# Minibinder designs against an Hpt domain-containing protein from Thalassospira

Target: MNASINMNSFQSKIAALRERYAEQTSEKIDFIVSTWSRYCETPNRDDFEVLLMEVHRISGTAKTYGFPRLGEMACDLEKLLIDEGVANPSAKALSIIDQLKDYSADEDEGFEA

Starting binder: NFALRIAERLEQYLETSGNPSVRSKARRFFERIERFNDDDDDDFIDEIGGELFQLLRSIASINQ

Computed backbone of the complex, before any changes:
Amino acid sequence: MNASINMNSFQSKIAALRERYAEQTSEKIDFIVSTWSRYCETPNRDDFEVLLMEVHRISGTAKTYGFPRLGEMACDLEKLLIDEGVANPSAKALSIIDQLKDYSADEDEGFEA
Amino acid sequence: NFALRIAERLEQYLETSGNPSVRSKARRFFERIERFNDDDDDDFIDEIGGELFQLLRSIASINQ
Repeated sequence: MNASINMNSFQSKIAALRERYAEQTSEKIDFIVSTWSRYCETPNRDDFEVLLMEVHRISGTAKTYGFPRLGEMACDLEKLLIDEGVANPSAKALSIIDQLKDYSADEDEGFEA
Repeated sequence: NFALRIAERLEQYLETSGNPSVRSKARRFFERIERFNDDDDDDFIDEIGGELFQLLRSIASINQ
């Protein structure tokens, strides 16, 4: 029974989790970009599935932590990867990868700042 | 702000809804967040984010 959870404490912990997530976005993007590069050089199922898994994780978490642009880019990329399969990288997917390279969590925080 | 918005959504749901499965998920989520500390690793942050997403999705589908 925990009906007396302090909402101020909950709010503080959610804010801390969001800050931790924001600190990780650079590493998440670097991982996606490097995996994308390996996949494009030698398309294969293993690299494709690794790429899709990380993109899926971001699409499932970023909007929830208050990073809607990151979440939207990840969602769009995930959809393209699922639709295209283990095929040649498309210009649409590459365009999203290029947007991710320029992403900054600080700019995404605008609606929460 | 972001954290306040999340807190308000969950609080409002717990005050108005009787769905036992979703209420149980919300209570367990609160308990998990209370135990969160700076030593938790990056995988935990992603796991929490996924759990919160599913919880909010469950709440939204009930309130349609």

All structures and binding effects described here were computed, and however plausible, none was measured.

## The first helix and an acidic stretch

The first design changed A to G at binder position 3 and left the modelled interaction about as strong as before. A3 had rested against target Q11, I14 and A15, whereas glycine only grazed Q11 and I14. The methyl group apparently contributed little, and the starting sequence remained the best design so far.

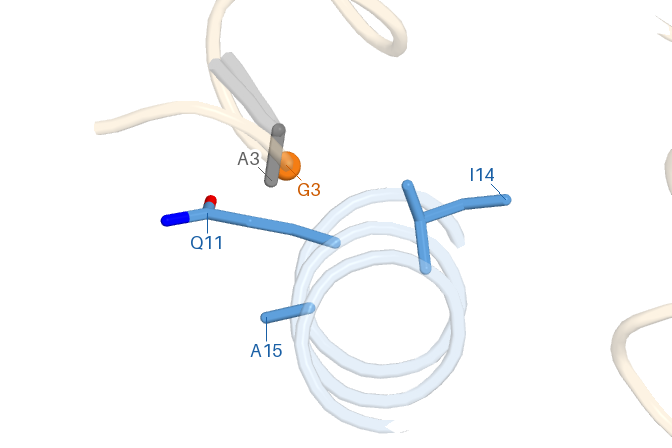
A to G at position 3 beside target Q11, I14 and A15, with the old side chain in gray, the new one in orange and target residues in blue. In every panel, a dashed line is a polar contact in that particular model; the description keeps to bonds found in a majority of the models.

Combining I to E at position 6, A to I at position 7 and D to Q at position 42 gave a poorer predicted binder, which was set aside. Binder I7 reached target I14 as well as F10, but E6 lost the hydrophobic contact that I6 had made with F10. Neutral Q42 lay against target Q24 and K28, giving up the aspartate's salt bridge to R20 and hydrogen bond to Q24, though also escaping the like charge of E27. Either position's losses could have contributed.

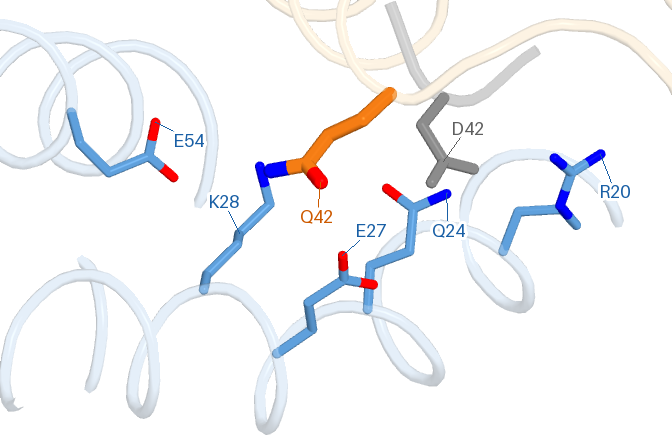
D to Q at position 42, with target R20, Q24, E27, K28 and E54.

With A to G at position 7 alone, the design was about as likely to bind, by the model, and was not kept. Alanine had touched target F10, while glycine merely brushed M7, F10 and Q11, suggesting that this small contact was dispensable.

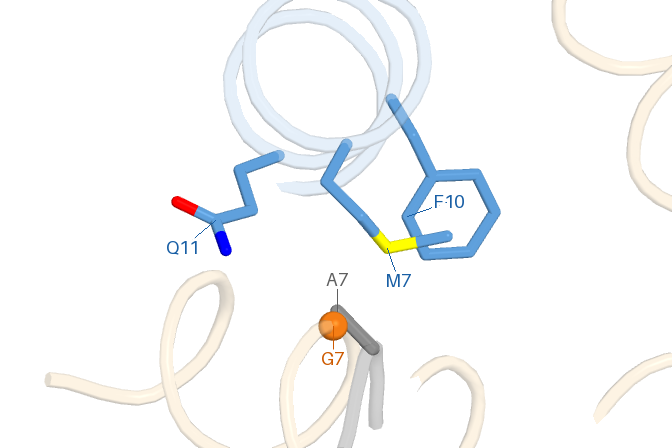
A to G at position 7, near target M7, F10 and Q11.

L to Q at position 4 made no clear difference to predicted binding and was also left behind. Both side chains lay against target Q11, a polar neighbor that seemed to have no particular need for leucine.

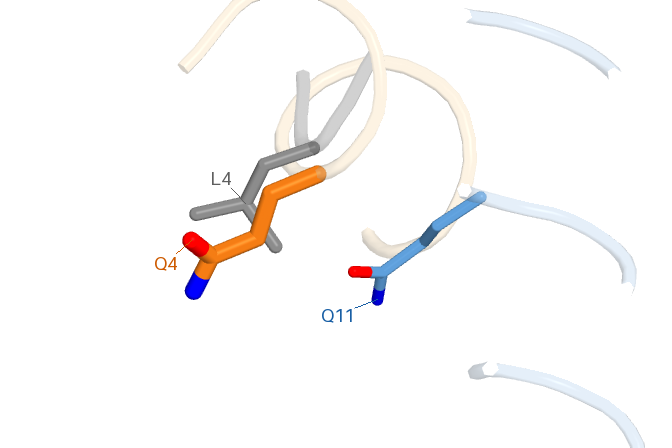
L to Q at position 4, next to target Q11.

## The third helix and the preceding loop

F to K at position 53 made the modelled interaction much stronger, and this became the best design so far. Lysine leaned on target T64, just as phenylalanine had. Elsewhere, binder L10 gained target M7 and binder F30 gained S9, while the salt bridge from binder D42 to target R20 was among the losses. These shifts did not explain so large a gain. Possibly a flexible, charged side chain suited a partly exposed site better than an aromatic ring.

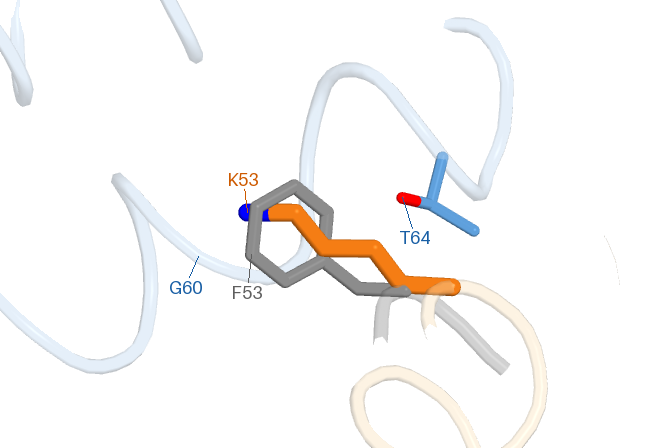
F to K at position 53, with target G60 and T64.

The next design, F to Y at position 36, was less likely to bind, by the model, and was dropped. F36 had contacted target A16, L17 and R20. Tyrosine kept L17, hydrogen-bonded to R20, and met K13 with a contact and a backbone hydrogen bond. However, binder L10, F30 and I33 lost their contacts with target M7, S9 and L17, respectively, so the new polar bonds may have come at the expense of packing.

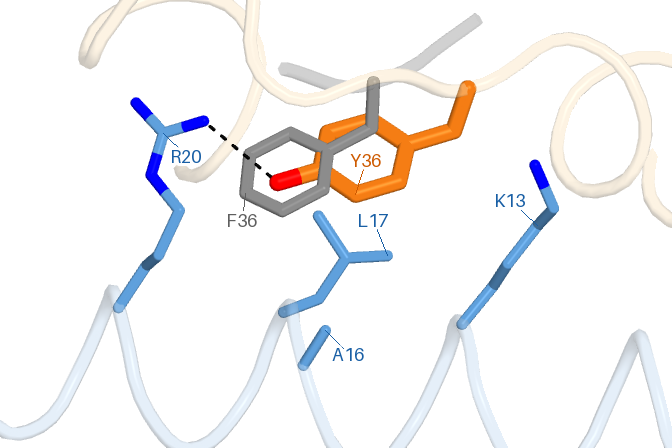
F to Y at position 36, among target K13, A16, L17 and R20.

## Hydrophobic contacts across the helices

Together, R to K at position 5, F to I at position 29 and I to L at position 48 were expected to hurt and were not retained. Neither residue at position 5 touched the target consistently, and both at position 48 met target L17. The clearest change was at position 29, where the ring had reached target F10 and I14 but the shorter isoleucine made no lasting contact. That loss was a plausible cause, although it was not tested alone.

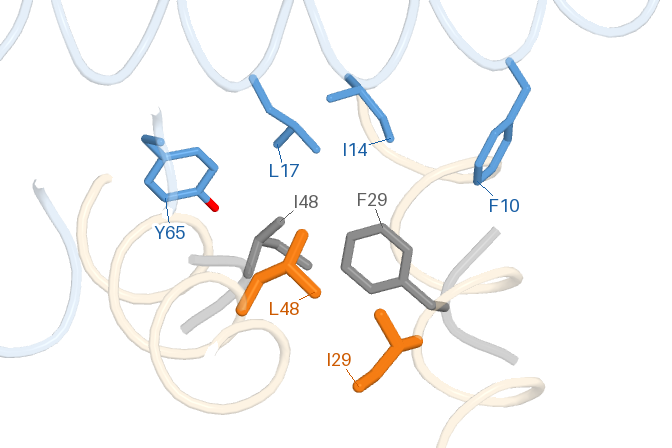
I to L at position 48 and F to I at position 29, with target F10, I14, L17 and Y65.

The modelled interaction also weakened with I to L at position 6, F to Y at position 36 and I to V at position 45, so these were not carried forward. Binder L6 added target I14 to its F10 contact, and Y36 again hydrogen-bonded to K13 and R20. V45 preserved the isoleucine's contacts with target R20, Y21 and Y65, including the backbone hydrogen bond to Y65. As with Y36 alone, the binder lost contacts to target M7 and S9.

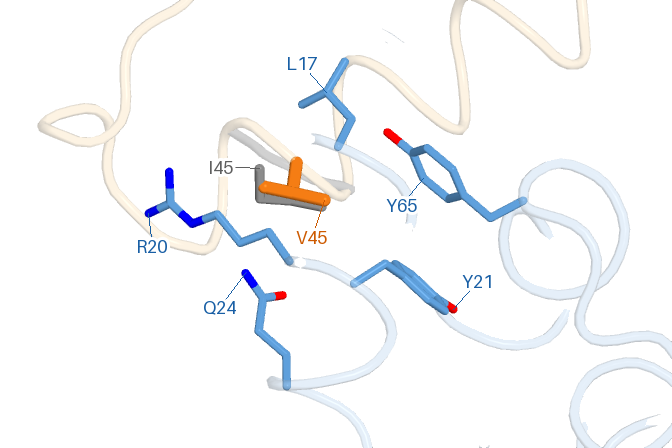
I to V at position 45, surrounded by target L17, R20, Y21, Q24 and Y65.

F to I at position 30 was expected neither to help nor to hurt, and the best design so far stood. Isoleucine kept target I5 and F10 and exchanged S9 for M7. A branched aliphatic side chain thus seemed to serve this greasy patch as well as a ring.

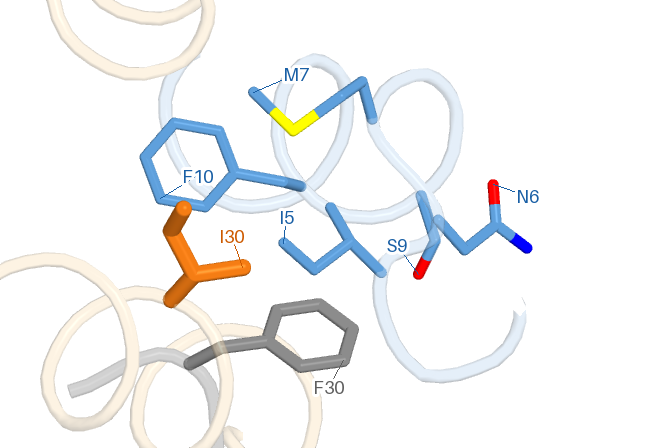
F to I at position 30, facing target I5, N6, M7, S9 and F10.

A design with L to V at position 14, I to L at position 45 and L to T at position 52 was far less likely to bind, by the model, and was discarded. Binder L14 had only skimmed target I5 and M7, but I45 had sat against R20, Y21 and Y65, and L52 against I14 and T64. No reliable bound arrangement emerged, so new contacts could not be described or the loss assigned to one mutation.

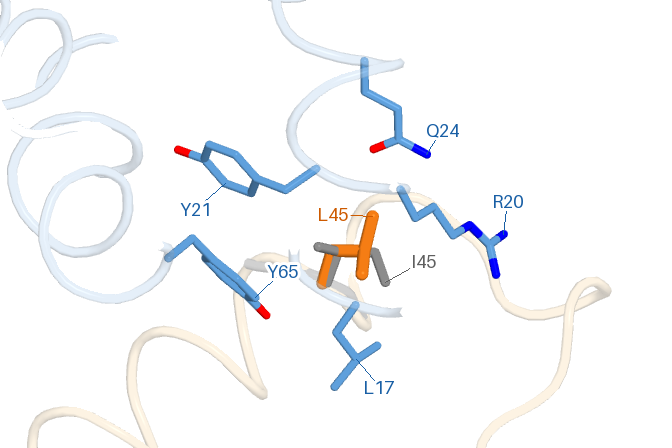
I to L at position 45, with target L17, R20, Y21, Q24 and Y65.

L to E at position 56 produced a much poorer predicted binder, which was likewise discarded. Both residues only grazed target T64, so direct contact offered no explanation. Elsewhere, binder I48 lost target L17 and binder F30 lost S9. The leucine may have supported the binder's own hydrophobic core, where a charge would be costly.

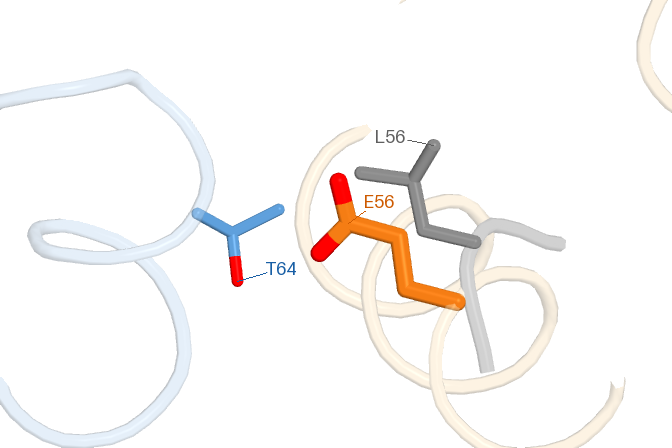
L to E at position 56, near target T64.

F to I at position 30, F to Y at position 36 and I to V at position 45 together strengthened the modelled interaction, giving a new best design so far. Binder I30 met target M7 and F10, Y36 hydrogen-bonded to K13 and R20 while touching L17, and V45 held the contacts of I45. Binder F44 also gained target L17. Since I30 alone had been neutral and Y36 unfavorable in both earlier designs, the benefit appeared to depend on the combination.

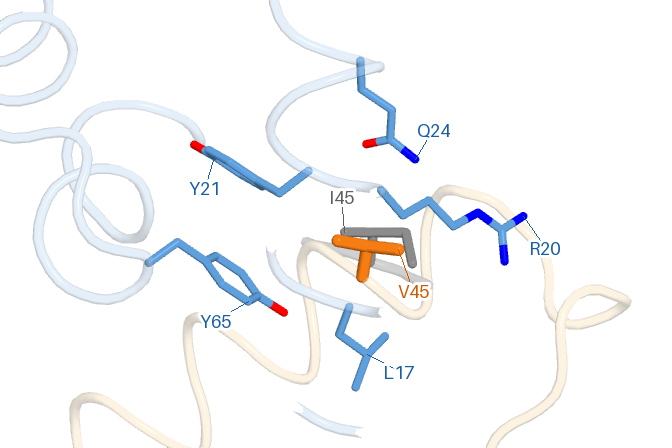
I to V at position 45, set among target L17, R20, Y21, Q24 and Y65.

## The target's N-terminal segment and its T64 and Y65 surface

E to V at position 11 was expected to hurt and was not adopted. Valine added target I5 to the glutamate's contact with M7, while binder A7 lost Q11 and binder I48 lost L17. The extra hydrophobic contact did not pay off, perhaps because valine favors helices less than glutamate does.

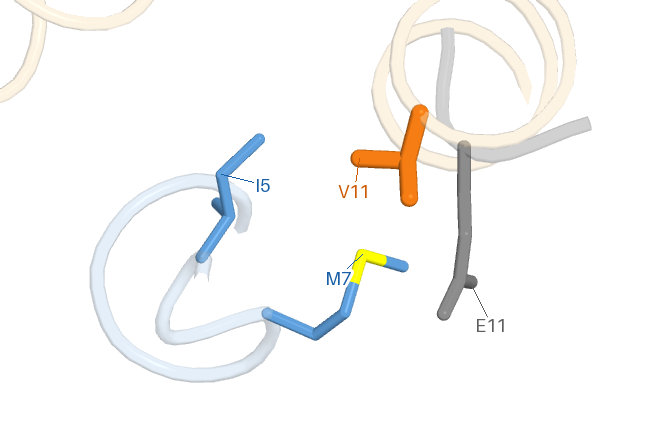
E to V at position 11, beside target I5 and M7.

Changing D to S at position 41, G to A at position 49 and L to I at position 52 yielded a poorer predicted binder, also not adopted. Position 41 remained marginal to target R20, and position 52 kept T64. A49 touched target T61, T64 and Y65 but lacked the glycine's backbone hydrogen bond to Y65, and binder K53 lost T64. The added methyl may have hindered close approach of the helix.

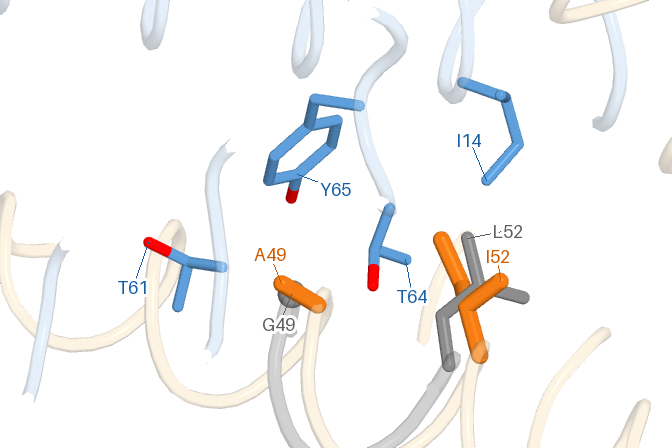
G to A at position 49 and L to I at position 52, with target I14, T61, T64 and Y65.

On its own, D to S at position 41 left the modelled interaction essentially unchanged and was not kept. Serine, like aspartate, hardly reached target R20. This pointed to position 49, position 52 or both as the source of the previous loss.

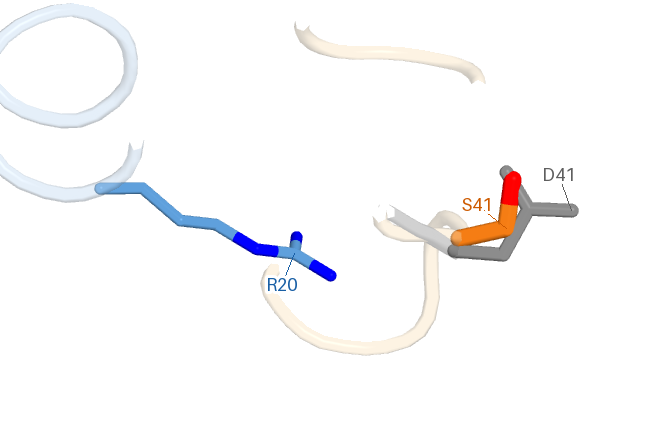
D to S at position 41, near target R20.

L to R at position 14 made binding less likely, by the model, and was rejected. Leucine had lightly touched target M1 and I5, whereas arginine found no regular partner, and binder F2 lost target I14 and R18. Replacing a hydrophobic residue with a long, charged one may have shifted the first helix.

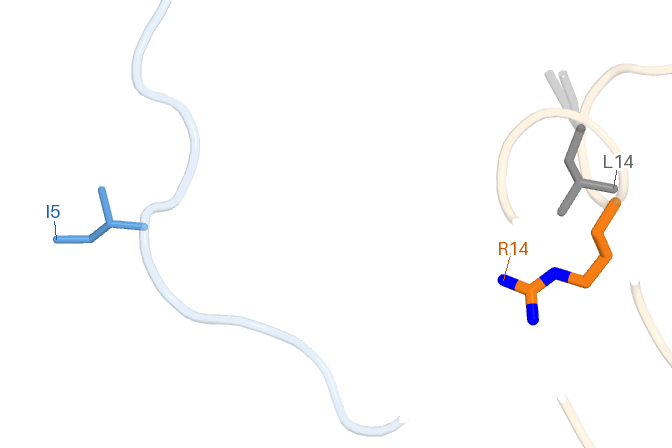
L to R at position 14, with target I5.

A to D at position 7 gave a predicted binder of about equal standing, leaving the best design so far in place. Aspartate retained the contacts with target F10 and Q11 and added a hydrogen bond to Q11. Such a bond may gain little when water can satisfy the same groups.

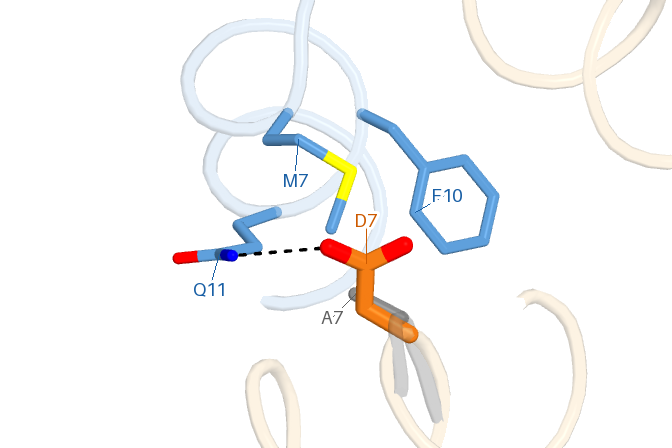
A to D at position 7, alongside target M7, F10 and Q11.

With I to L at position 6, A to G at position 7 and I to A at position 59, the modelled interaction became much weaker, and the design was dropped. Binder L6 kept target F10 but traded F111 for I14, and G7 loosened its contacts with F10 and Q11. Neither residue at position 59 engaged the target consistently. G7 had been tolerated in the starting sequence, so L6 or lost internal packing at position 59 seemed likelier causes, though neither was isolated.

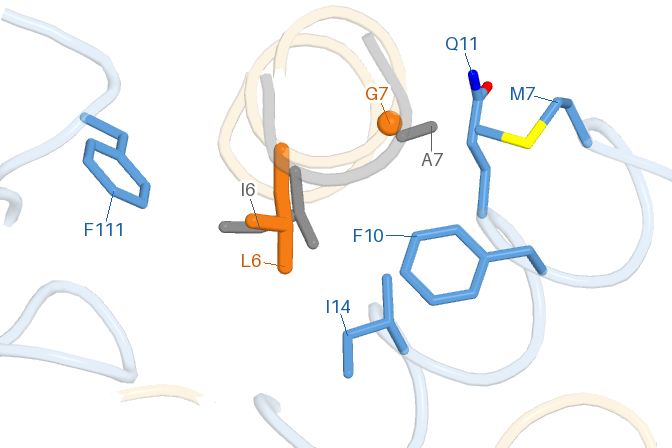
I to L at position 6 and A to G at position 7, with target M7, F10, Q11, I14 and F111.

## What the predictions favored

The best design overall carried I30, Y36, V45 and K53. It was a far better predicted binder than the start, with a confidently modelled interface.

Final binder: NFALRIAERLEQYLETSGNPSVRSKARRFIERIERYNDDDDDDFVDEIGGELKQLLRSIASINQ

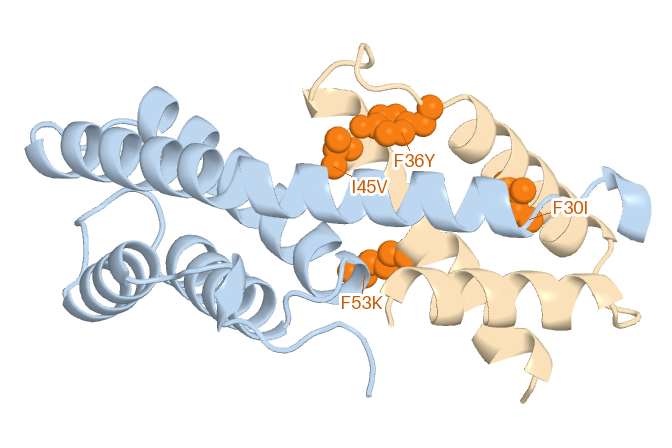
The final complex, with the target in pale blue, the binder in pale orange and side chains that differ from the start as orange spheres.

The predictions favored hydrophobic side chains at binder positions 2, 6, 10, 29, 30 and 33, covering the target patch around F10 and I14, and at positions 44 and 48 against target L17. Binder V45 and G49 supplied backbone hydrogen bonds to target Y65, with L52 and K53 against T64. Lysine in place of phenylalanine at position 53 was the only single mutation expected to help. Target R20 was met by hydrogen bonds from binder Y36 and the backbone of D38 and D40, and by a salt bridge from D42, while binder D46 paired with target K28. Y36 was favored only alongside I30 and V45.

Binder positions 3, 4, 7 and 41 tolerated the single mutations tried. The predictions argued against glutamate at position 56, arginine at position 14 and valine at position 11, even though the first two sites hardly contacted the target. Less certainly, because the mutations came in groups, they discouraged replacing binder I6, F29, G49 or L52.